# Designing a minibinder for a DUF3846 protein

The target was a DUF3846 domain-containing protein from Actinomadura, and the sequence may represent one domain of it. Its binding site combined a helical surface with neighbouring loops.

Target sequence: MMDRKALVLTHTGQLSQLQLPDQGPGDVVGRAIREAIECAYFEVVRLTDAWDMWLDEEGLFSKPLNLYATALGYQYGRIYHPLRGAVLFATADAHGDTLGLTPDQAAALRAQLTGLEIFPPVSVAS

Starting binder, 77 residues: MTEEEILRILIADVKGHRAGQQRLFRELQKQLAAASDGARRKELRNQMQDAKDMIEVFSLLYNAYEKQLAEVLRANA

Predicted structure:
Amino acid sequence: MMDRKALVLTHTGQLSQLQLPDQGPGDVVGRAIREAIECAYFEVVRLTDAWDMWLDEEGLFSKPLNLYATALGYQYGRIYHPLRGAVLFATADAHGDTLGLTPDQAAALRAQLTGLEIFPPVSVAS
Amino acid sequence: MTEEEILRILIADVKGHRAGQQRLFRELQKQLAAASDGARRKELRNQMQDAKDMIEVFSLLYNAYEKQLAEVLRANA
């Protein structure tokens, strides 16, 4: 029922949607992610319970700095070195299977990535 | 903590990290000037690029937090 929608953030700051394939044999989802961010090997970093960030594990200097992905990863206390190339955002279920973002999860991520609305993941009592 | 207090802590944090990267960049620069081995020189240049990139990241965050603080102060005036 729900869209299997992920968001891809390029090094130029452009955010686009990607429809993830259904789970299937042969690491179909992992292959789609590697193709989307153009890497041979990826790493997954959990920013929050809502967002997993997939990134190029190799971080080659031939790829440009992803300023916004690096800044976001730093804000969540997960990244302290430059990330390079495109990254992909998705979520996961309790079994670790990759899911698309809900509309609310995607909207919140877009808000944080589009400039001055980025806030750290500091837990503030409200 | 108020929103202002949180932002002031974040600003101080990123300023400190940026200054650390600036100092690291200058130290690597000295090491590069003294190095003659090609492989070591390449590694030093890679480390200098990383420091330069992180200076840019912390500058982005600093500017964003300063703008947010200005908005909070204006809203509370």

The binder's second helix supplied most of the starting interface. Its Val57, Phe58, Leu60 and Leu61 lay along the target's helical stretch from Leu67 to Gln75, while its Asp50 and Asp53 formed salt bridges with target Arg84. All structures were computed, and every binding outcome is a prediction drawn from a modelled interface, with nothing measured.

## Leu60 to His

With Leu60 to His applied to the binder, binding was predicted to go down. Leucine had rested against target Leu67 and Tyr68. Histidine kept Leu67 and hydrogen bonded to the backbone of target Leu116, but left Tyr68, and binder Asp13 lost its hydrogen bond to target Tyr74. The new bond apparently did not repay these losses.

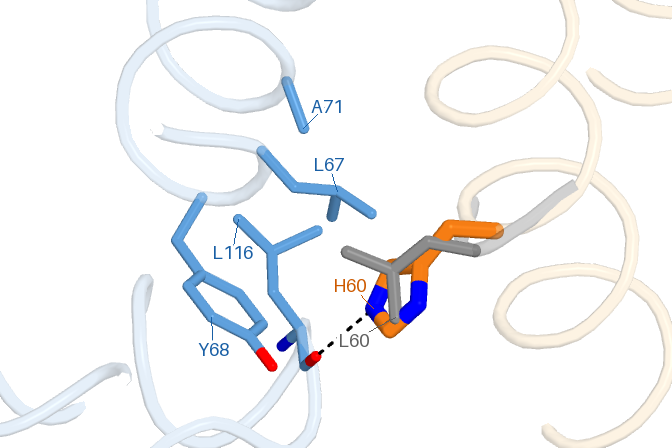
Binder Leu60 to His, with the old side chain gray, the new one orange, and target Leu67, Tyr68, Ala71 and Leu116 blue. Here and below, any dashes link polar atoms that lie close in one sampled model; the text follows the consensus of the predictions, so the two can differ.

## Leu7 to Val and Val57 to Ile

The binder with Leu7 to Val and Val57 to Ile was predicted to underperform the running best by far. Leu7, in the first helix, had no stable target contact, whereas Val57 nestled among target Leu67, Thr70 and Ala71. The mutant could not be placed reliably. Crowding at position 57 was a plausible cause, although neither mutation was tried alone.

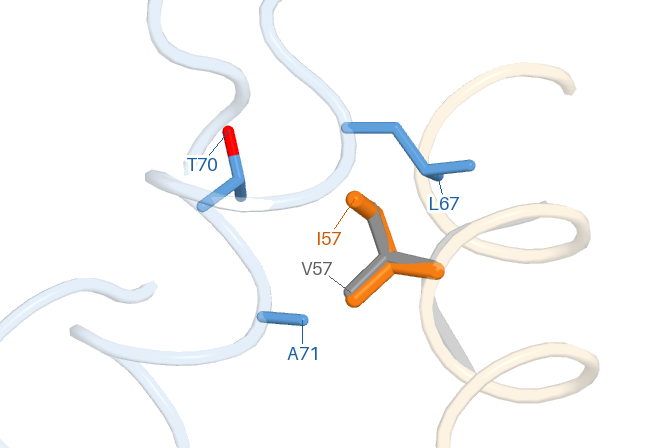
Binder Val57 to Ile beside target Leu67, Thr70 and Ala71.

## Val57 to Met

Val57 to Met yielded a looser predicted binder. Methionine kept valine's partners and also reached target Tyr74, but the binder shifted and its Met54 came away from target Thr70. This suggested that the longer side chain fitted only by displacing the helix.

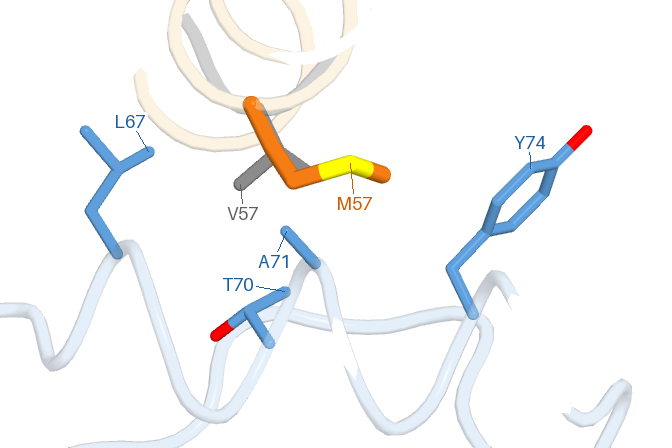
Binder Val57 to Met with target Leu67, Thr70, Ala71 and Tyr74.

## His17 to Gln

When His17 to Gln was applied, predicted binding went up. From the first helix, histidine had both leaned on and hydrogen bonded to target Tyr74, which glutamine only grazed. The reduced contact did not explain the gain. This mutant became the running best, and Gln17 was carried forward.

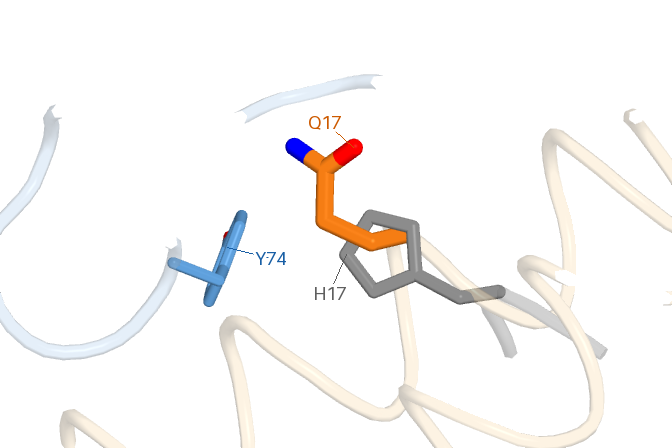
Binder His17 to Gln near target Tyr74.

## Leu60 to His, with Gln17 in place

The binder with Leu60 to His underperformed the new running best in the prediction. Histidine again traded target Tyr68 for a backbone hydrogen bond to target Leu116, this time also touching Glu117 beside it. Binder Glu56 lost contact with target Leu67, and binder Leu61 with target Gln75. In both backgrounds, nonpolar leucine seemed the better fit.

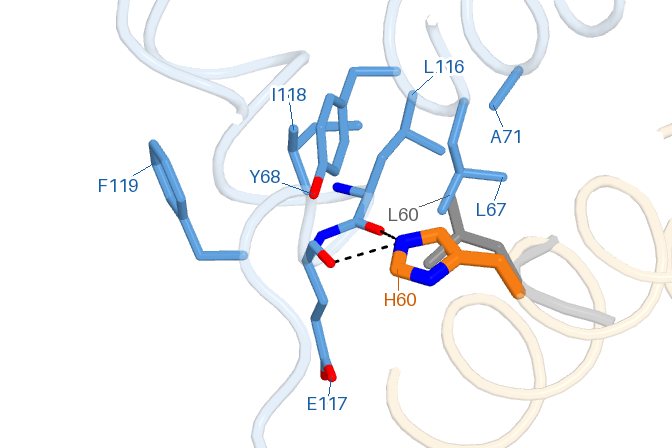
Binder Leu60 to His among target residues including Leu67, Tyr68, Leu116 and Glu117.

## Val57 to Ser

Val57 to Ser yielded a far looser predicted binder, with no dependable bound arrangement. Serine is smaller than valine and polar. It probably covered less of target Leu67, Thr70 and Ala71 while burying a hydroxyl in largely nonpolar surroundings.

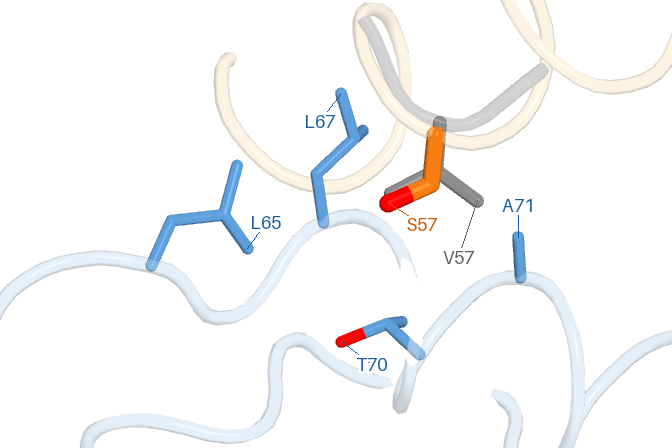
Binder Val57 to Ser, laid onto the earlier design's pose, with target Leu65, Leu67, Thr70 and Ala71.

## Leu61 to Arg

With Leu61 to Arg applied, binding was expected to drop steeply. Leucine had sat against target Ala71, Tyr74 and Gln75, and the mutant's position on the target was uncertain. A long, charged side chain was probably hard to accommodate where the helices met.

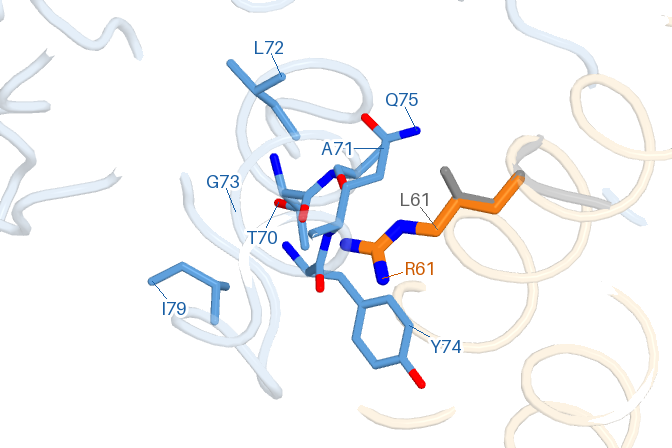
Binder Leu61 to Arg, overlaid on the earlier design's pose, near target Ala71, Tyr74 and Gln75.

## Val57 to His and Phe58 to Trp

The binder with Val57 to His and Phe58 to Trp was predicted to fall far short of the running best. Valine had fitted against target Leu67, Thr70 and Ala71, and phenylalanine against target Tyr74. No reliable complex emerged. Enlarging both neighbours may have overfilled the interface, but this mutant could not separate their effects.

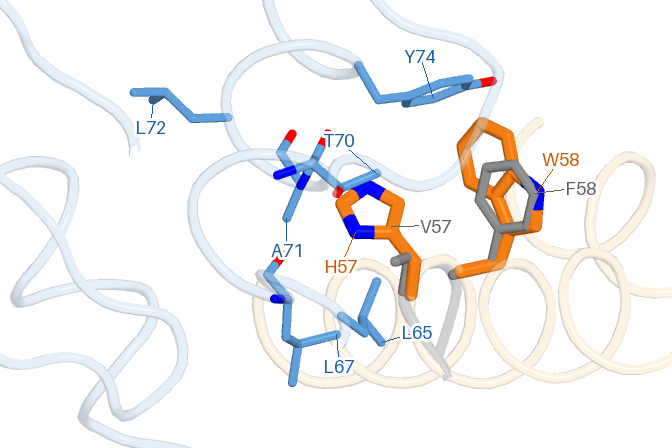
Binder Val57 to His and Phe58 to Trp, laid onto the earlier design's pose, near target Leu67, Thr70, Ala71 and Tyr74.

## Gln49 to Tyr and Ala64 to Val

Gln49 to Tyr and Ala64 to Val, applied together, yielded a tighter predicted binder. Position 49 still met target Phe61, and position 64, at the other end of the site, still met target Leu116. An aromatic ring and a larger aliphatic group may have covered these hydrophobic partners more fully, although neither could be credited alone. Both joined Gln17 in the new running best.

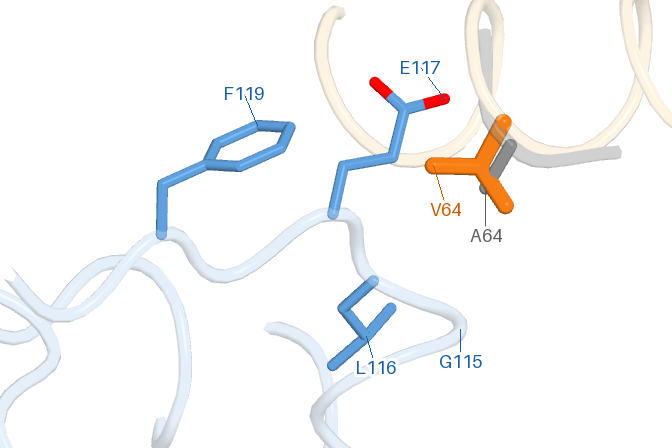
Binder Ala64 to Val beside target Gly115, Leu116, Glu117 and Phe119.

## Phe58 to Tyr

When Phe58 to Tyr was applied, predicted binding went down. Either ring lay against target Tyr74, so the contacts offered no explanation. The added hydroxyl may have been shielded from water without finding a partner.

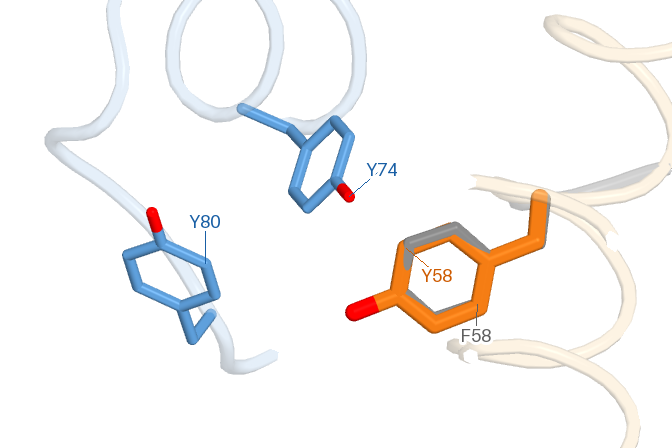
Binder Phe58 to Tyr with target Tyr74 and Tyr80.

## Leu61 to Ile

The binder with Leu61 to Ile was predicted to trail the running best by a wide margin. Isoleucine retained target Ala71 and Tyr74 but lost Gln75. Although binder Gln17 now met target Tyr74, the hydrogen bonds from binder Asp13 to target Tyr74 and binder Tyr65 to target Gln75 disappeared. Since leucine and isoleucine are isomers, shape was the likely issue.

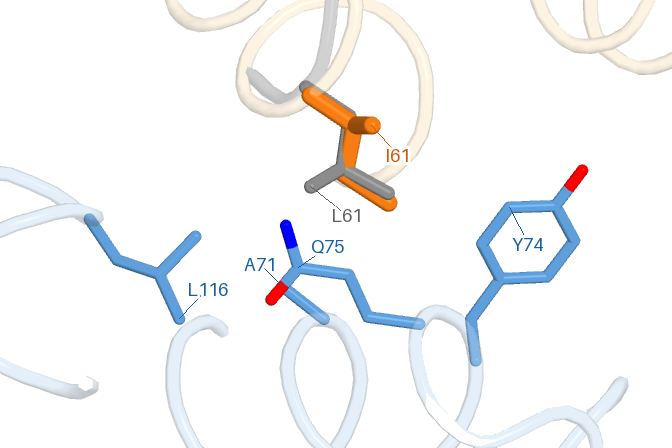
Binder Leu61 to Ile with target Ala71, Tyr74, Gln75 and Leu116.

## Met54 to Tyr and Val64 to Asp

Met54 to Tyr with Val64 to Asp yielded a much looser predicted binder, whose placement was unreliable. Flexible methionine had lain among target Thr70, Tyr80, His81 and Pro82, where a rigid ring might not fit. Aspartate would also put a charge where valine had met target Leu116. Either or both could have been responsible.

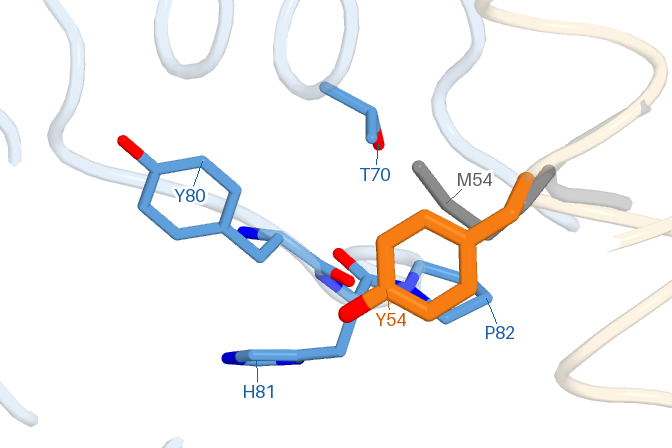
Binder Met54 to Tyr, overlaid on the earlier design's pose, with target Thr70, Tyr80, His81 and Pro82.

## Phe58 to Leu and Leu61 to Val

With Phe58 to Leu and Leu61 to Val applied, binding was predicted to go down. Both smaller residues kept their partners. Binder Val14 and Gln17 gained contact with target Tyr74, and binder Val57 with target Leu65, but binder Tyr65 lost its hydrogen bond to target Gln75. The repacking may have compensated only partly for the lost bulk.

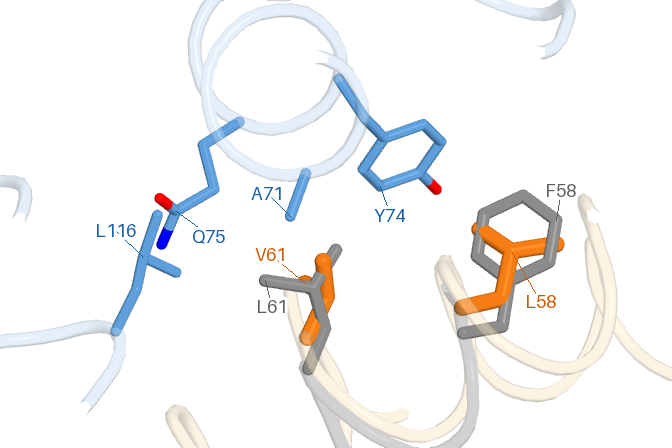
Binder Phe58 to Leu and Leu61 to Val near target Ala71, Tyr74, Gln75 and Leu116.

## Phe58 to Trp

The binder with Phe58 to Trp alone was expected to underperform the running best greatly. Tryptophan kept target Tyr74 and reached Tyr80, while binder Val14 and Val57 picked up target Tyr74 and Leu65, respectively. However, the hydrogen bond between binder Tyr65 and target Gln75 was lost. Despite adding contacts, the larger ring probably disturbed the fit.

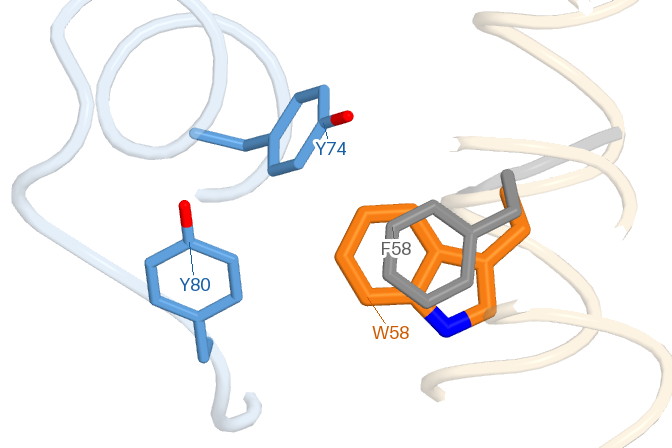
Binder Phe58 to Trp with target Tyr74 and Tyr80.

## Glu56 to Phe

Glu56 to Phe yielded a far looser binder in the prediction. Glutamate had touched target Leu67, and phenylalanine kept that contact while adding target Leu65. An extra hydrophobic contact would ordinarily look helpful, and the contacts left the drop unexplained.

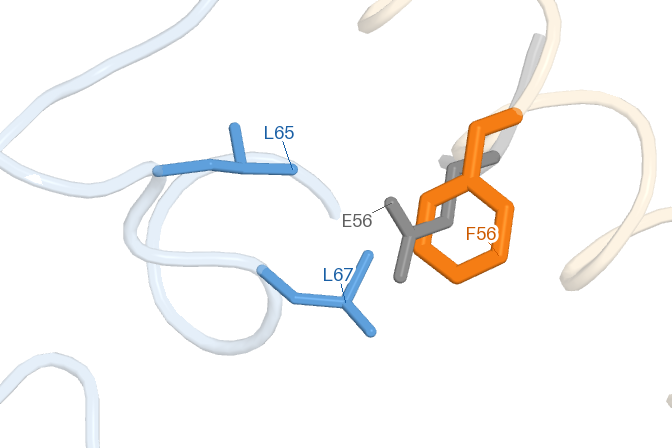
Binder Glu56 to Phe beside target Leu65 and Leu67.

## Met54 to His and Leu61 to Val

When Met54 to His and Leu61 to Val were applied, predicted binding fell sharply, and the complex could not be modelled with confidence. Histidine may have been a poor substitute for methionine against target Thr70, Tyr80, His81 and Pro82, while valine shortened the side chain facing target Ala71. The earlier mutant containing Val61 had suffered less, hinting at a cost from His54, but it also differed at position 58.

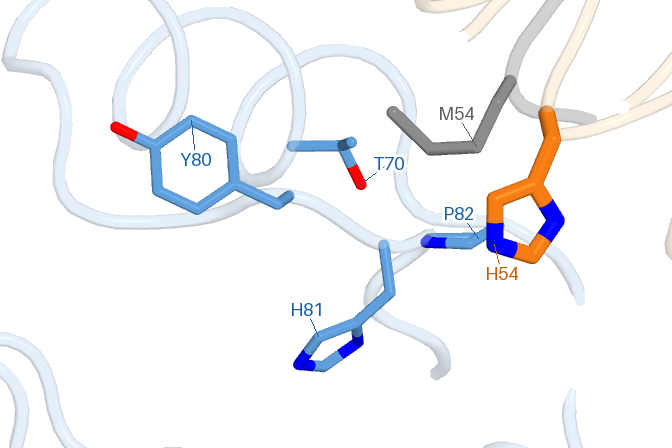
Binder Met54 to His with target Thr70, Tyr80, His81 and Pro82.

## Tyr49 to Phe and Asp50 to Asn

The binder with Tyr49 to Phe and Asp50 to Asn roughly matched the running best in predicted binding. Phenylalanine, like tyrosine, lay on target Phe61. Asparagine kept target Pro82, lost Phe61, and replaced the salt bridge to target Arg84 with a hydrogen bond. Neither the hydroxyl nor the charge seemed essential, though opposing effects could have cancelled. The mutations were not kept.

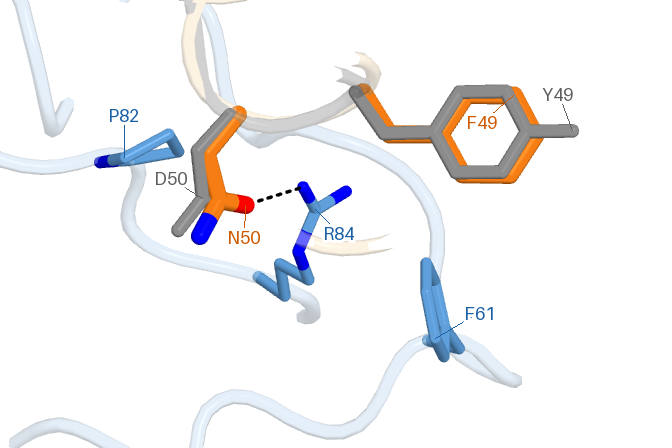
Binder Tyr49 to Phe and Asp50 to Asn with target Phe61, Pro82 and Arg84.

## Val64 to Ile

Val64 to Ile yielded a binder predicted to be about equivalent to the running best. Both side chains rested on target Leu116, suggesting room for an extra carbon but little benefit from it. Valine was retained.

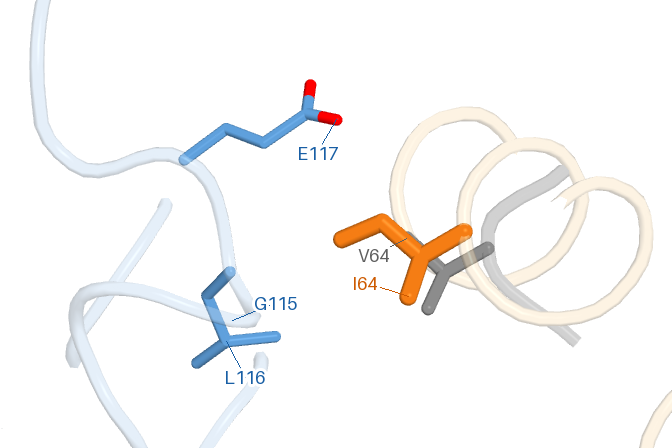
Binder Val64 to Ile beside target Gly115, Leu116 and Glu117.

## Phe58 to Gln

With Phe58 to Gln applied, binding was predicted to go far down. Glutamine still touched target Tyr74, now joined by binder Met54. However, binder Asp13 and Tyr65 lost their hydrogen bonds to the target, and binder Leu61 left target Gln75. A flexible, polar side chain apparently could not support this region as the phenyl ring had.

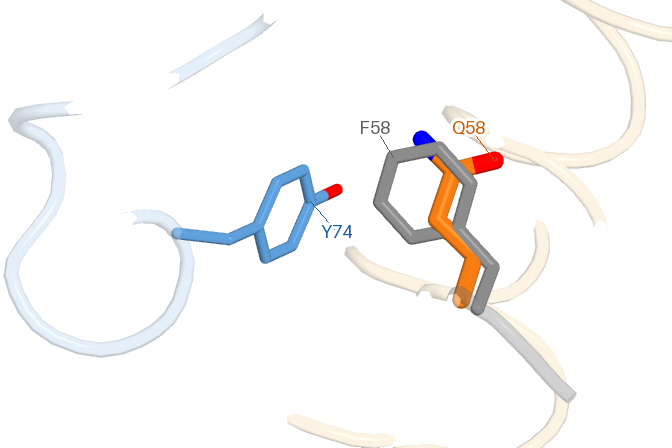
Binder Phe58 to Gln beside target Tyr74.

## The final design

The overall best carried His17 to Gln, Gln49 to Tyr and Ala64 to Val, and was predicted to bind far better than the starting design. Its confidently modelled interface also included a salt bridge from binder Lys67 to target Glu117.

Final sequence: MTEEEILRILIADVKGQRAGQQRLFRELQKQLAAASDGARRKELRNQMYDAKDMIEVFSLLYNVYEKQLAEVLRANA

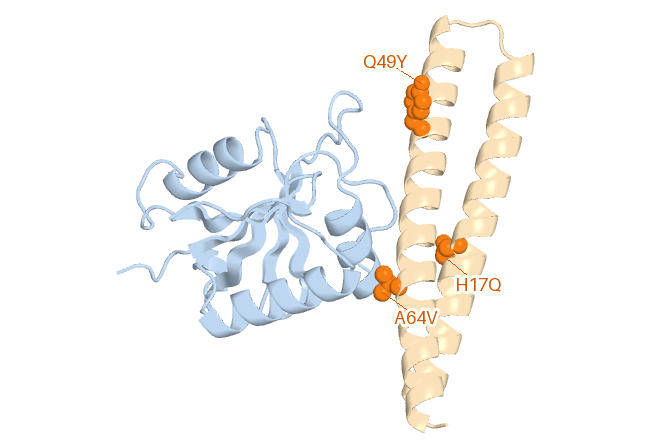
The whole final complex, with the target pale blue, the binder pale orange, and side chains differing from the start as orange spheres.

## What this target wants from a binder

The predictions favored a closely fitted hydrophobic face on the binder's second helix. That meant flexible Met54 against the target's Tyr80 to Pro82 loop, small nonpolar Val57 by target Thr70 and Ala71, and the plain ring of Phe58 on target Tyr74. Leucines were preferred at positions 60 and 61, reaching target Tyr68 and Gln75, respectively.

Around this core, the predictions favored an aromatic at binder position 49 for target Phe61, together with valine or isoleucine at 64 for target Leu116, and glutamine over histidine at 17. The best design also kept its salt bridges to target Arg84 and the hydrogen bonds from its own Asp13 and Tyr65.

The changes to avoid were added bulk, polarity or altered branching in the core, and phenylalanine at binder position 56. Every mutant that altered position 54, 57, 58, 60 or 61 was predicted to bind less well, even when it gained contacts.